Engineer: Which surface does this antibody Fv cover on its target, an ArsR family transcriptional regulator from a Candidatus Bathyarchaeota archaeon?

Target: MNKLQEEDVLISIEDILSSRGRVRILKLLLEQEELNISAIMHKCALNYSAVVYHLGKLVEAGLVKEKRFGKIRIFKIDKNNPVNILLSRVFESLNRIDSSEYKVNDRY

Starting Fv: VH: QVQLQQSGGGLVQPGGSMKIFCAASGFDFSLLWLDWVRQSPEKGLEWVAEILDKFTNYETYYAESVKGRFTITRDDSKSRMSLQMNSLRAEDTGIYYCSGWVDPIAYWGQGTTVTVSS VL: DIQLTQTPLSLPVSLGDQASISCRSSQSFLGKYLDEAFHWYLQKPGQSPKLLIYKTSERFSGVPDRFSGSGSGTDFTLKISSVEAEDLGVYFCSQSLTPETFGGGTKLEIK

Folding the sequences together gives this model.
Amino acid sequence: MNKLQEEDVLISIEDILSSRGRVRILKLLLEQEELNISAIMHKCALNYSAVVYHLGKLVEAGLVKEKRFGKIRIFKIDKNNPVNILLSRVFESLNRIDSSEYKVNDRY
Amino acid sequence: QVQLQQSGGGLVQPGGSMKIFCAASGFDFSLLWLDWVRQSPEKGLEWVAEILDKFTNYETYYAESVKGRFTITRDDSKSRMSLQMNSLRAEDTGIYYCSGWVDPIAYWGQGTTVTVSS
Amino acid sequence: DIQLTQTPLSLPVSLGDQASISCRSSQSFLGKYLDEAFHWYLQKPGQSPKLLIYKTSERFSGVPDRFSGSGSGTDFTLKISSVEAEDLGVYFCSQSLTPETFGGGTKLEIK
Repeated sequence: MNKLQEEDVLISIEDILSSRGRVRILKLLLEQEELNISAIMHKCALNYSAVVYHLGKLVEAGLVKEKRFGKIRIFKIDKNNPVNILLSRVFESLNRIDSSEYKVNDRY
Repeated sequence: QVQLQQSGGGLVQPGGSMKIFCAASGFDFSLLWLDWVRQSPEKGLEWVAEILDKFTNYETYYAESVKGRFTITRDDSKSRMSLQMNSLRAEDTGIYYCSGWVDPIAYWGQGTTVTVSS
Repeated sequence: DIQLTQTPLSLPVSLGDQASISCRSSQSFLGKYLDEAFHWYLQKPGQSPKLLIYKTSERFSGVPDRFSGSGSGTDFTLKISSVEAEDLGVYFCSQSLTPETFGGGTKLEIK
């Protein structure tokens, strides 16, 4: 079992989840696996400074990895991080609760 | 809009040293990735060095032709980058440009001339 | 390092001509987001290089629509539909993968 106490994940899950913008970026990357800064800015309606700041926090926490090819910066979800596995299940479940996908069974 | 203003430069003898500077305004300097690019008639435009932002631990990279002789540094409190050039050679002669990267746009300074000649 | 080979080195034109400049890369830019690393600059006499086209085909702010960029993989092209006097100078292609490199330049000049 990995030692969660020795990585950024243990810095604080409250800090990771405390910002709407950061949660939107994390949710987006959990859905789409990897994106560059420009795509994240557009899809999350956040400016450059905000996106770079939040991605920095997600990388420090070990939830996101940066792949760099010179000036090309690609941010990828770390699929092996247990927190990401749990959060992915949470977001998928919440999407199923969306009224367009939710079906009320007539049990009576 | 990022604005880059350069200073320093001039004539120096082979084996000498020189420091050149680049000041930025119009953007949060701590988020800029910063580069030096030089231009000479013999080699055209040639990347020299890069220093990244605080979220990438201010990592530095150098062209092979300048490793061990040049040092790029930044002082975010002064919004300034510098290039210390030691053991200068004739082939280091050129116009030195600083560049600031705000993905996907590179902004360039006006250039400063470094001449390495007896 | 990725080498960029520009052709031609000198391009004499008459005002109003169409101009076309090619840049060939020693390595392919095929891959998610890798084609965003290709750029074009114009350097007028006595000035620093100025960004013209980024991400292969996106015009920088203030660049007239007579300039267009295209390409993929290893082959990239800058076109000027009708050359004006202000377009004269040296054009450079560049790539911003690691490490950054530049083409040798193409001088656009009057016949």

Analyst: It covers two strands, their connecting loop around Lys71, and neighbouring strand and helix residues. H: and L: mark the heavy and light chains, each numbered sequentially; unprefixed residues are the target's. Every structure and outcome here is computed, with nothing measured.

Engineer: What do H:D35Q, L:Y33V and L:L34D do together?

Analyst: Predicted binding is far weaker. In CDR-H1, a salt bridge to Lys71 becomes a neutral hydrogen bond. In CDR-L1, valine touches Ile72 instead of Leu35, Asn36 and Ile74, and aspartate abandons Phe69. Lost charge pairing and lost packing could both contribute.

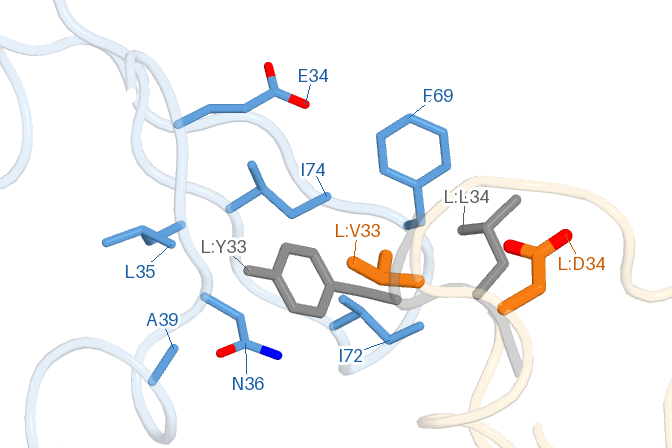
L:Y33V and L:L34D near Leu35, Phe69 and Ile74, with old side chains gray, new ones orange and target residues blue. Only one of the repeated predictions is pictured each time, with dashes for its possible hydrogen bonds; only those that persist from model to model count as bonds in the text.

Engineer: And H:L52M, in CDR-H2?

Analyst: Predicted affinity is lower. Methionine packs against Arg68, which leucine only grazes, so the contacts don't explain the loss.

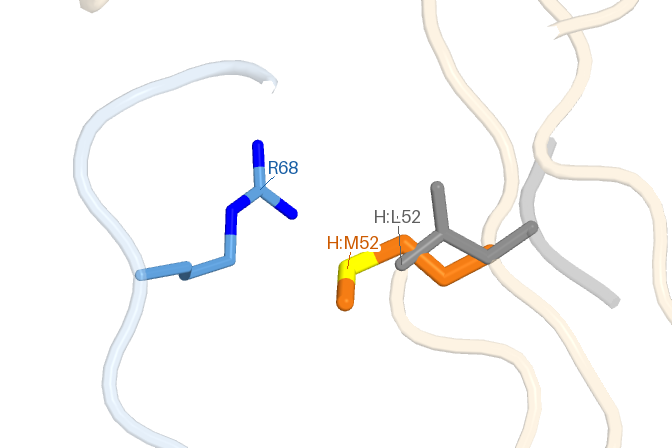
H:L52M beside Arg68.

Engineer: What about H:F27L, H:D35E and L:Y33M?

Analyst: This variant has much weaker predicted binding and no reliable pose. The original residues touch Tyr48, Lys71 and the Leu35 patch, respectively, but which replacement hurts is unclear.

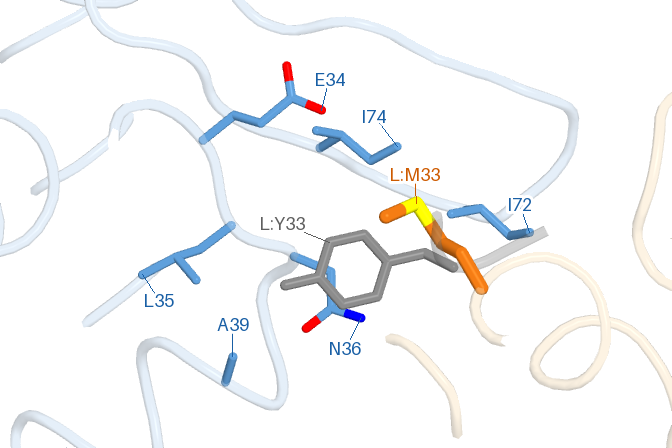
L:Y33M with Leu35, Asn36 and Ile74.

Engineer: How do H:D103Y, H:P104L and L:Y33L fare?

Analyst: Predicted affinity is higher, and this becomes the current lead. In CDR-H3, aspartate touches only Tyr48, whereas H:Tyr103 also packs against Ile37, Ser38, Ile72 and Arg73 and hydrogen-bonds to the Arg73 backbone. H:Leu104 reaches Lys71 and Ile72, where proline has no steady contact. L:Leu33 keeps Leu35 and Ile74, adds Glu34 and makes a backbone hydrogen bond to Asn36. Broader packing plausibly helps, though the mutations share the credit.

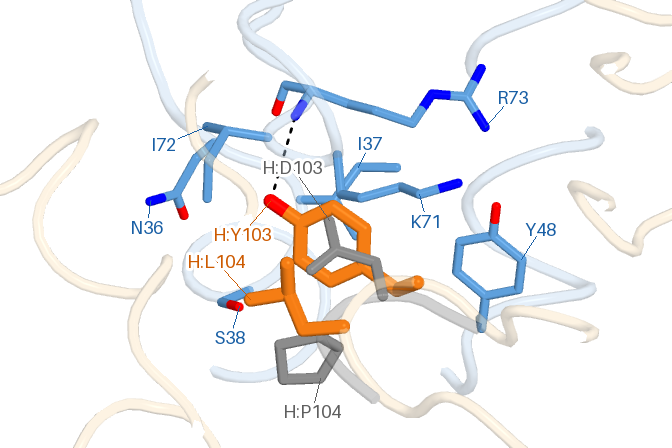
H:D103Y and H:P104L among Ile37, Tyr48, Ile72 and Arg73.

Engineer: Does L:D35E matter?

Analyst: Predicted binding stays about the same. Neither acid holds a target contact from this CDR-L1 position.

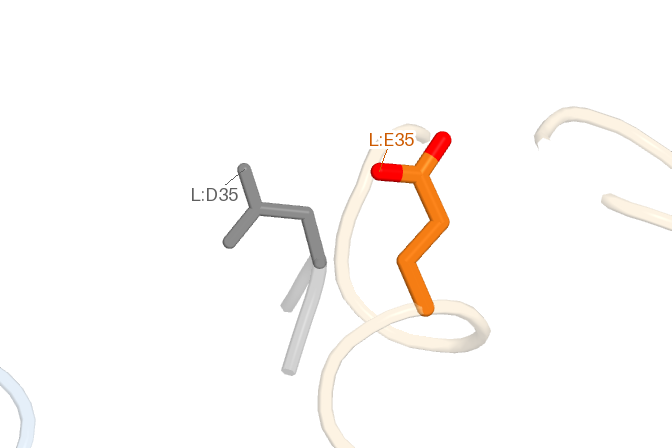
L:D35E, with no target residue close enough to draw.

Engineer: What about H:D53T, in CDR-H2?

Analyst: Predicted affinity hardly moves. The salt bridge to Arg73 disappears, and Arg68 switches partners from H:Glu59 to H:Glu50. The Arg73 bridge appears dispensable.

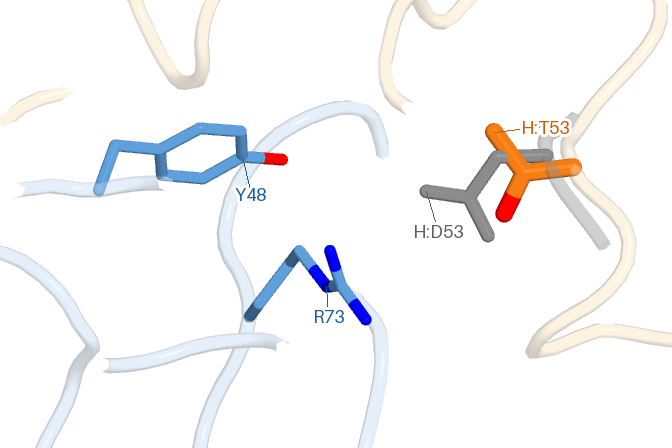
H:D53T near Tyr48 and Arg73.

Engineer: And L:K32N?

Analyst: It leaves predicted binding essentially unchanged. Both side chains merely brush Asn36 from CDR-L1.

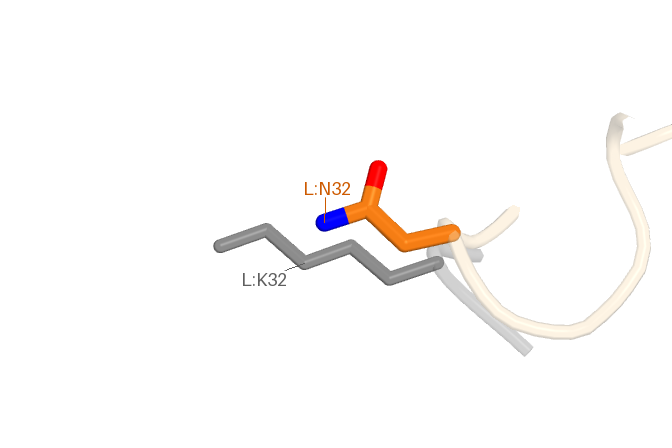
L:K32N, with no target residue within drawing range.

Engineer: What happens with H:N57S?

Analyst: Predicted affinity is similar. This CDR-H2 position has no lasting target contact with either residue.

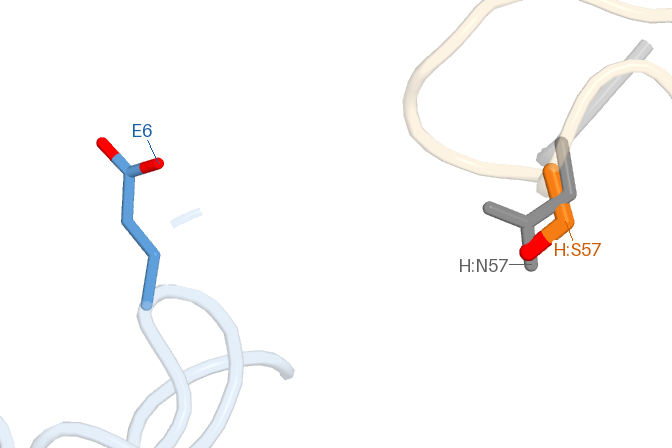
H:N57S with Glu6.

Engineer: How about H:T56Y, L:E36N and L:T98S?

Analyst: Together they leave predicted binding about level. In CDR-H2, tyrosine keeps threonine's Arg68 contact and adds a hydrogen bond to Glu66. In CDR-L1, asparagine loses glutamate's hydrogen bonds to Asn36 and Ser38, while CDR-L3 position 98 still only skims Gly70. Two salt bridges also go, so gains and losses may cancel.

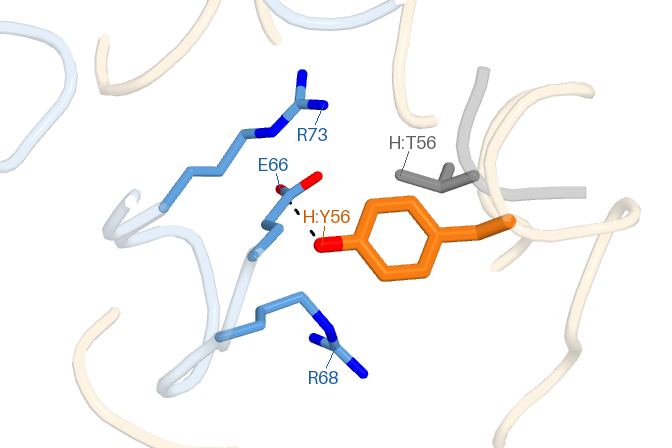
H:T56Y near Glu66, Arg68 and Arg73.

Engineer: And H:E59Y, L:K55R and L:S96E?

Analyst: Predicted affinity drops. Tyrosine in CDR-H2 loses the Arg68 salt bridge, but H:Glu50 takes over, a switch tolerated earlier. Arginine in CDR-L2 grazes Ser38 as lysine does, and glutamate in CDR-L3 keeps serine's Lys71 contacts. The contacts leave the cause unclear.

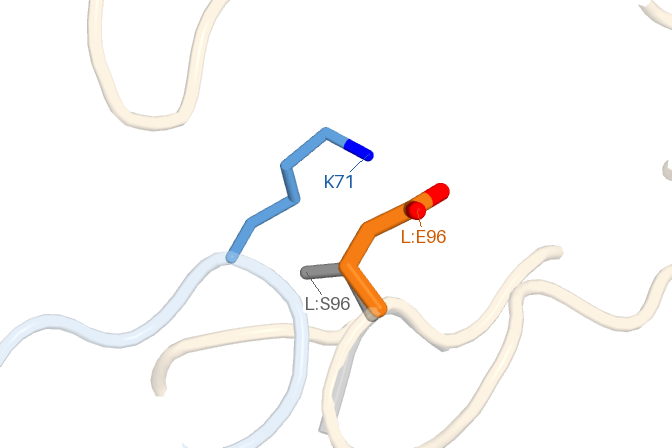
L:S96E beside Lys71.

Engineer: What comes of H:Y103R, L:S96G and L:L97V?

Analyst: Predicted binding is much weaker. Arginine touches only Met41 and Tyr48, giving up most of tyrosine's contacts and bringing positive charge to an already basic surface. In CDR-L3, glycine loses packing on Lys71, although the backbone hydrogen bonds to Lys71 and Gly70 survive. Losing tyrosine is a likely cause, but it isn't isolated.

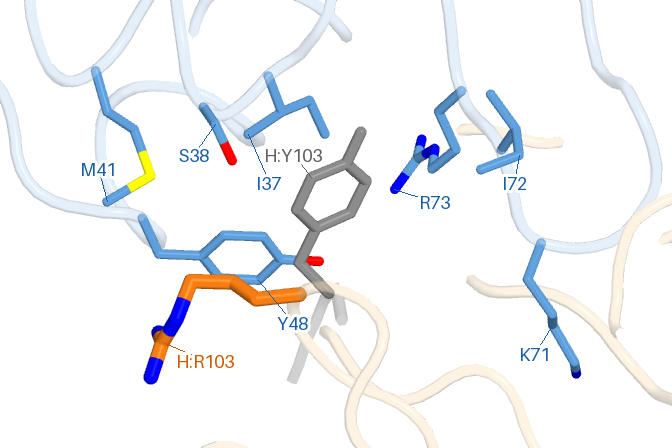
H:Y103R among Ile37, Met41, Tyr48 and Arg73.

Engineer: What does H:T56H do alone?

Analyst: It gives stronger predicted binding and joins the current lead. Histidine trades threonine's Arg68 contact for packing and a hydrogen bond with Glu66, a suitable partner for its ring NH. H:Phe55 gains Val59 and H:Leu31 gains Val52, while the Arg73 salt bridge goes and Arg68 passes to H:Glu50. Reaching Glu66 probably helps; tyrosine reaches it too, but its companion mutations may mask a benefit.

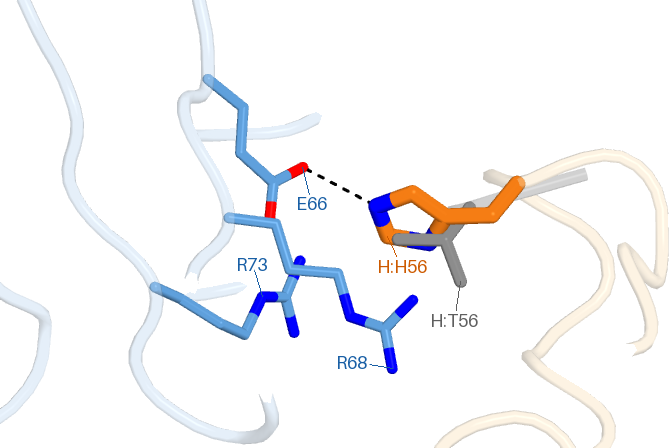
H:T56H with Glu66, Arg68 and Arg73.

Engineer: How about H:F55S, H:V102M and L:E36M?

Analyst: Predicted affinity is lower than the current lead's. Serine in CDR-H2 loses phenylalanine's hold on Gly56 and Val59. H:Met102 keeps valine's Tyr48 contact, while L:Met36 swaps hydrogen bonds to Asn36 and Ser38 for packing on Asn36 and Ile72. Uncovering the nonpolar helix patch may be part of the cost.

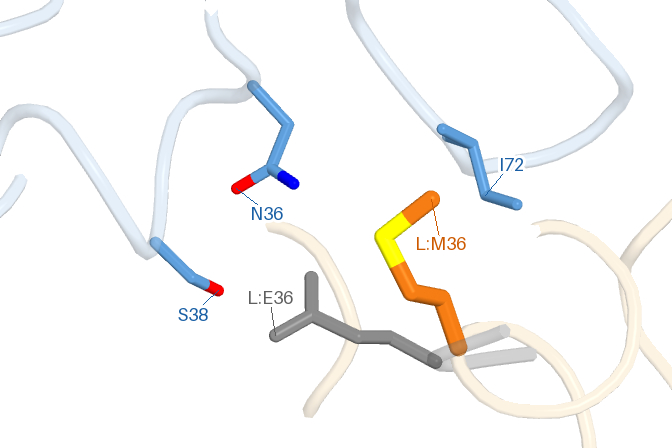
L:E36M near Asn36, Ser38 and Ile72.

Engineer: And H:Y103L, L:L34M and L:A37R?

Analyst: Predicted binding weakens sharply, and the pose is too uncertain to read. Leucine lacks tyrosine's ring and hydroxyl. The CDR-L1 mutations alter residues resting on Phe69 and Ile72, and arginine may not fit alanine's space. Any of these could matter.

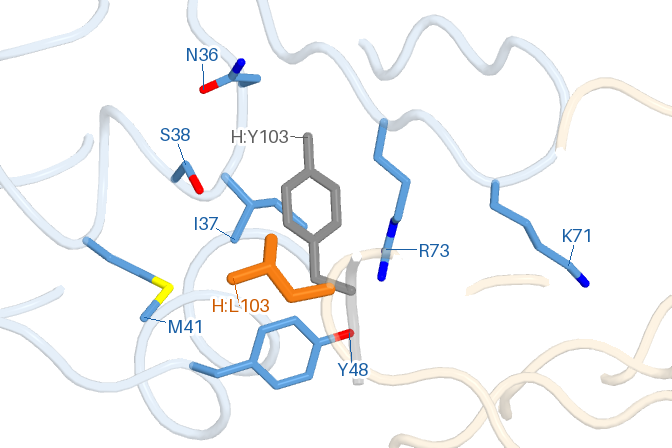
H:Y103L with Ile37, Ser38, Tyr48 and Arg73.

Engineer: What about H:W101K, in CDR-H3?

Analyst: The result is weaker predicted binding. Tryptophan packs against Lys71; lysine still does, but puts two positive charges together. Repulsion and loss of the broad ring are plausible reasons.

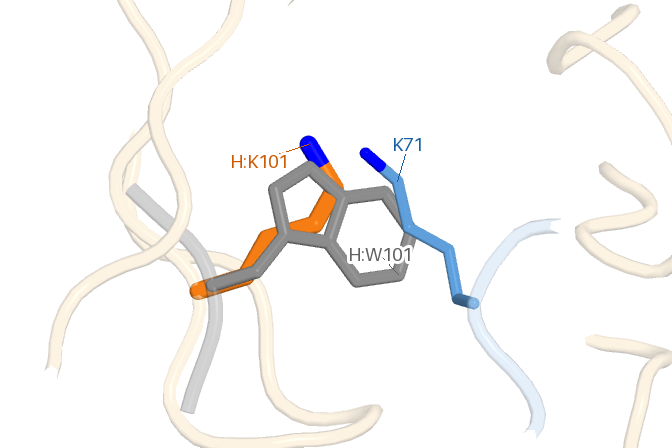
H:W101K beside Lys71.

Engineer: And L:S96V?

Analyst: Predicted affinity is about the same. Valine keeps both the packing and the backbone hydrogen bond with Lys71, a bond that needs no particular side chain. L:Leu33 loses several contacts and gains Phe69 without evident cost.

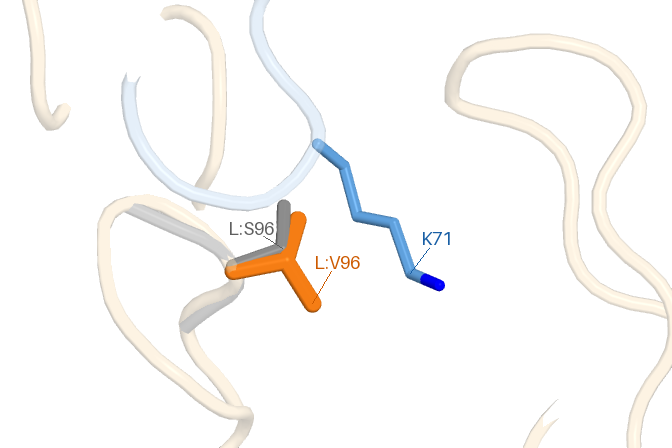
L:S96V next to Lys71.

Engineer: Which design is best overall?

Analyst: The one carrying H:T56H, H:D103Y, H:P104L and L:Y33L, with far higher predicted affinity than the start and a confidently modelled interface.

Final Fv: VH: QVQLQQSGGGLVQPGGSMKIFCAASGFDFSLLWLDWVRQSPEKGLEWVAEILDKFHNYETYYAESVKGRFTITRDDSKSRMSLQMNSLRAEDTGIYYCSGWVYLIAYWGQGTTVTVSS VL: DIQLTQTPLSLPVSLGDQASISCRSSQSFLGKLLDEAFHWYLQKPGQSPKLLIYKTSERFSGVPDRFSGSGSGTDFTLKISSVEAEDLGVYFCSQSLTPETFGGGTKLEIK

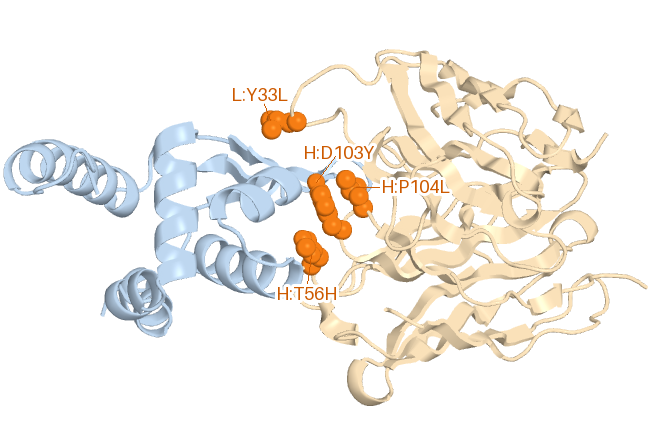
The final complex, with the target pale blue, the binder pale orange and side chains that differ from the start as orange spheres.

Engineer: So what does this target want from a binder?

Analyst: The predictions favor surrounding Lys71 with acids and aromatic rings: H:Asp35, H:Glu50, H:Trp33 and H:Trp101, backed by CDR-L3 backbone hydrogen bonds to Gly70 and Lys71. They favor tyrosine at H:103 between Ile37, Tyr48 and Arg73, and histidine at H:56 facing Glu66. The best design also has nonpolar cover from H:Phe55 on Val59, H:Leu104 and L:Ala37 on Ile72, L:Leu33 on Leu35 and Ile74, and L:Leu34 on Phe69, though no variant tests these singly.

Positions H:53, H:57, L:32, L:35 and L:96 each tolerate a single substitution. The predictions argue against lysine at H:101 and methionine at H:52 and, on evidence from combined mutations only, against replacing H:Asp35, H:Phe55, H:Tyr103 or L:Leu34.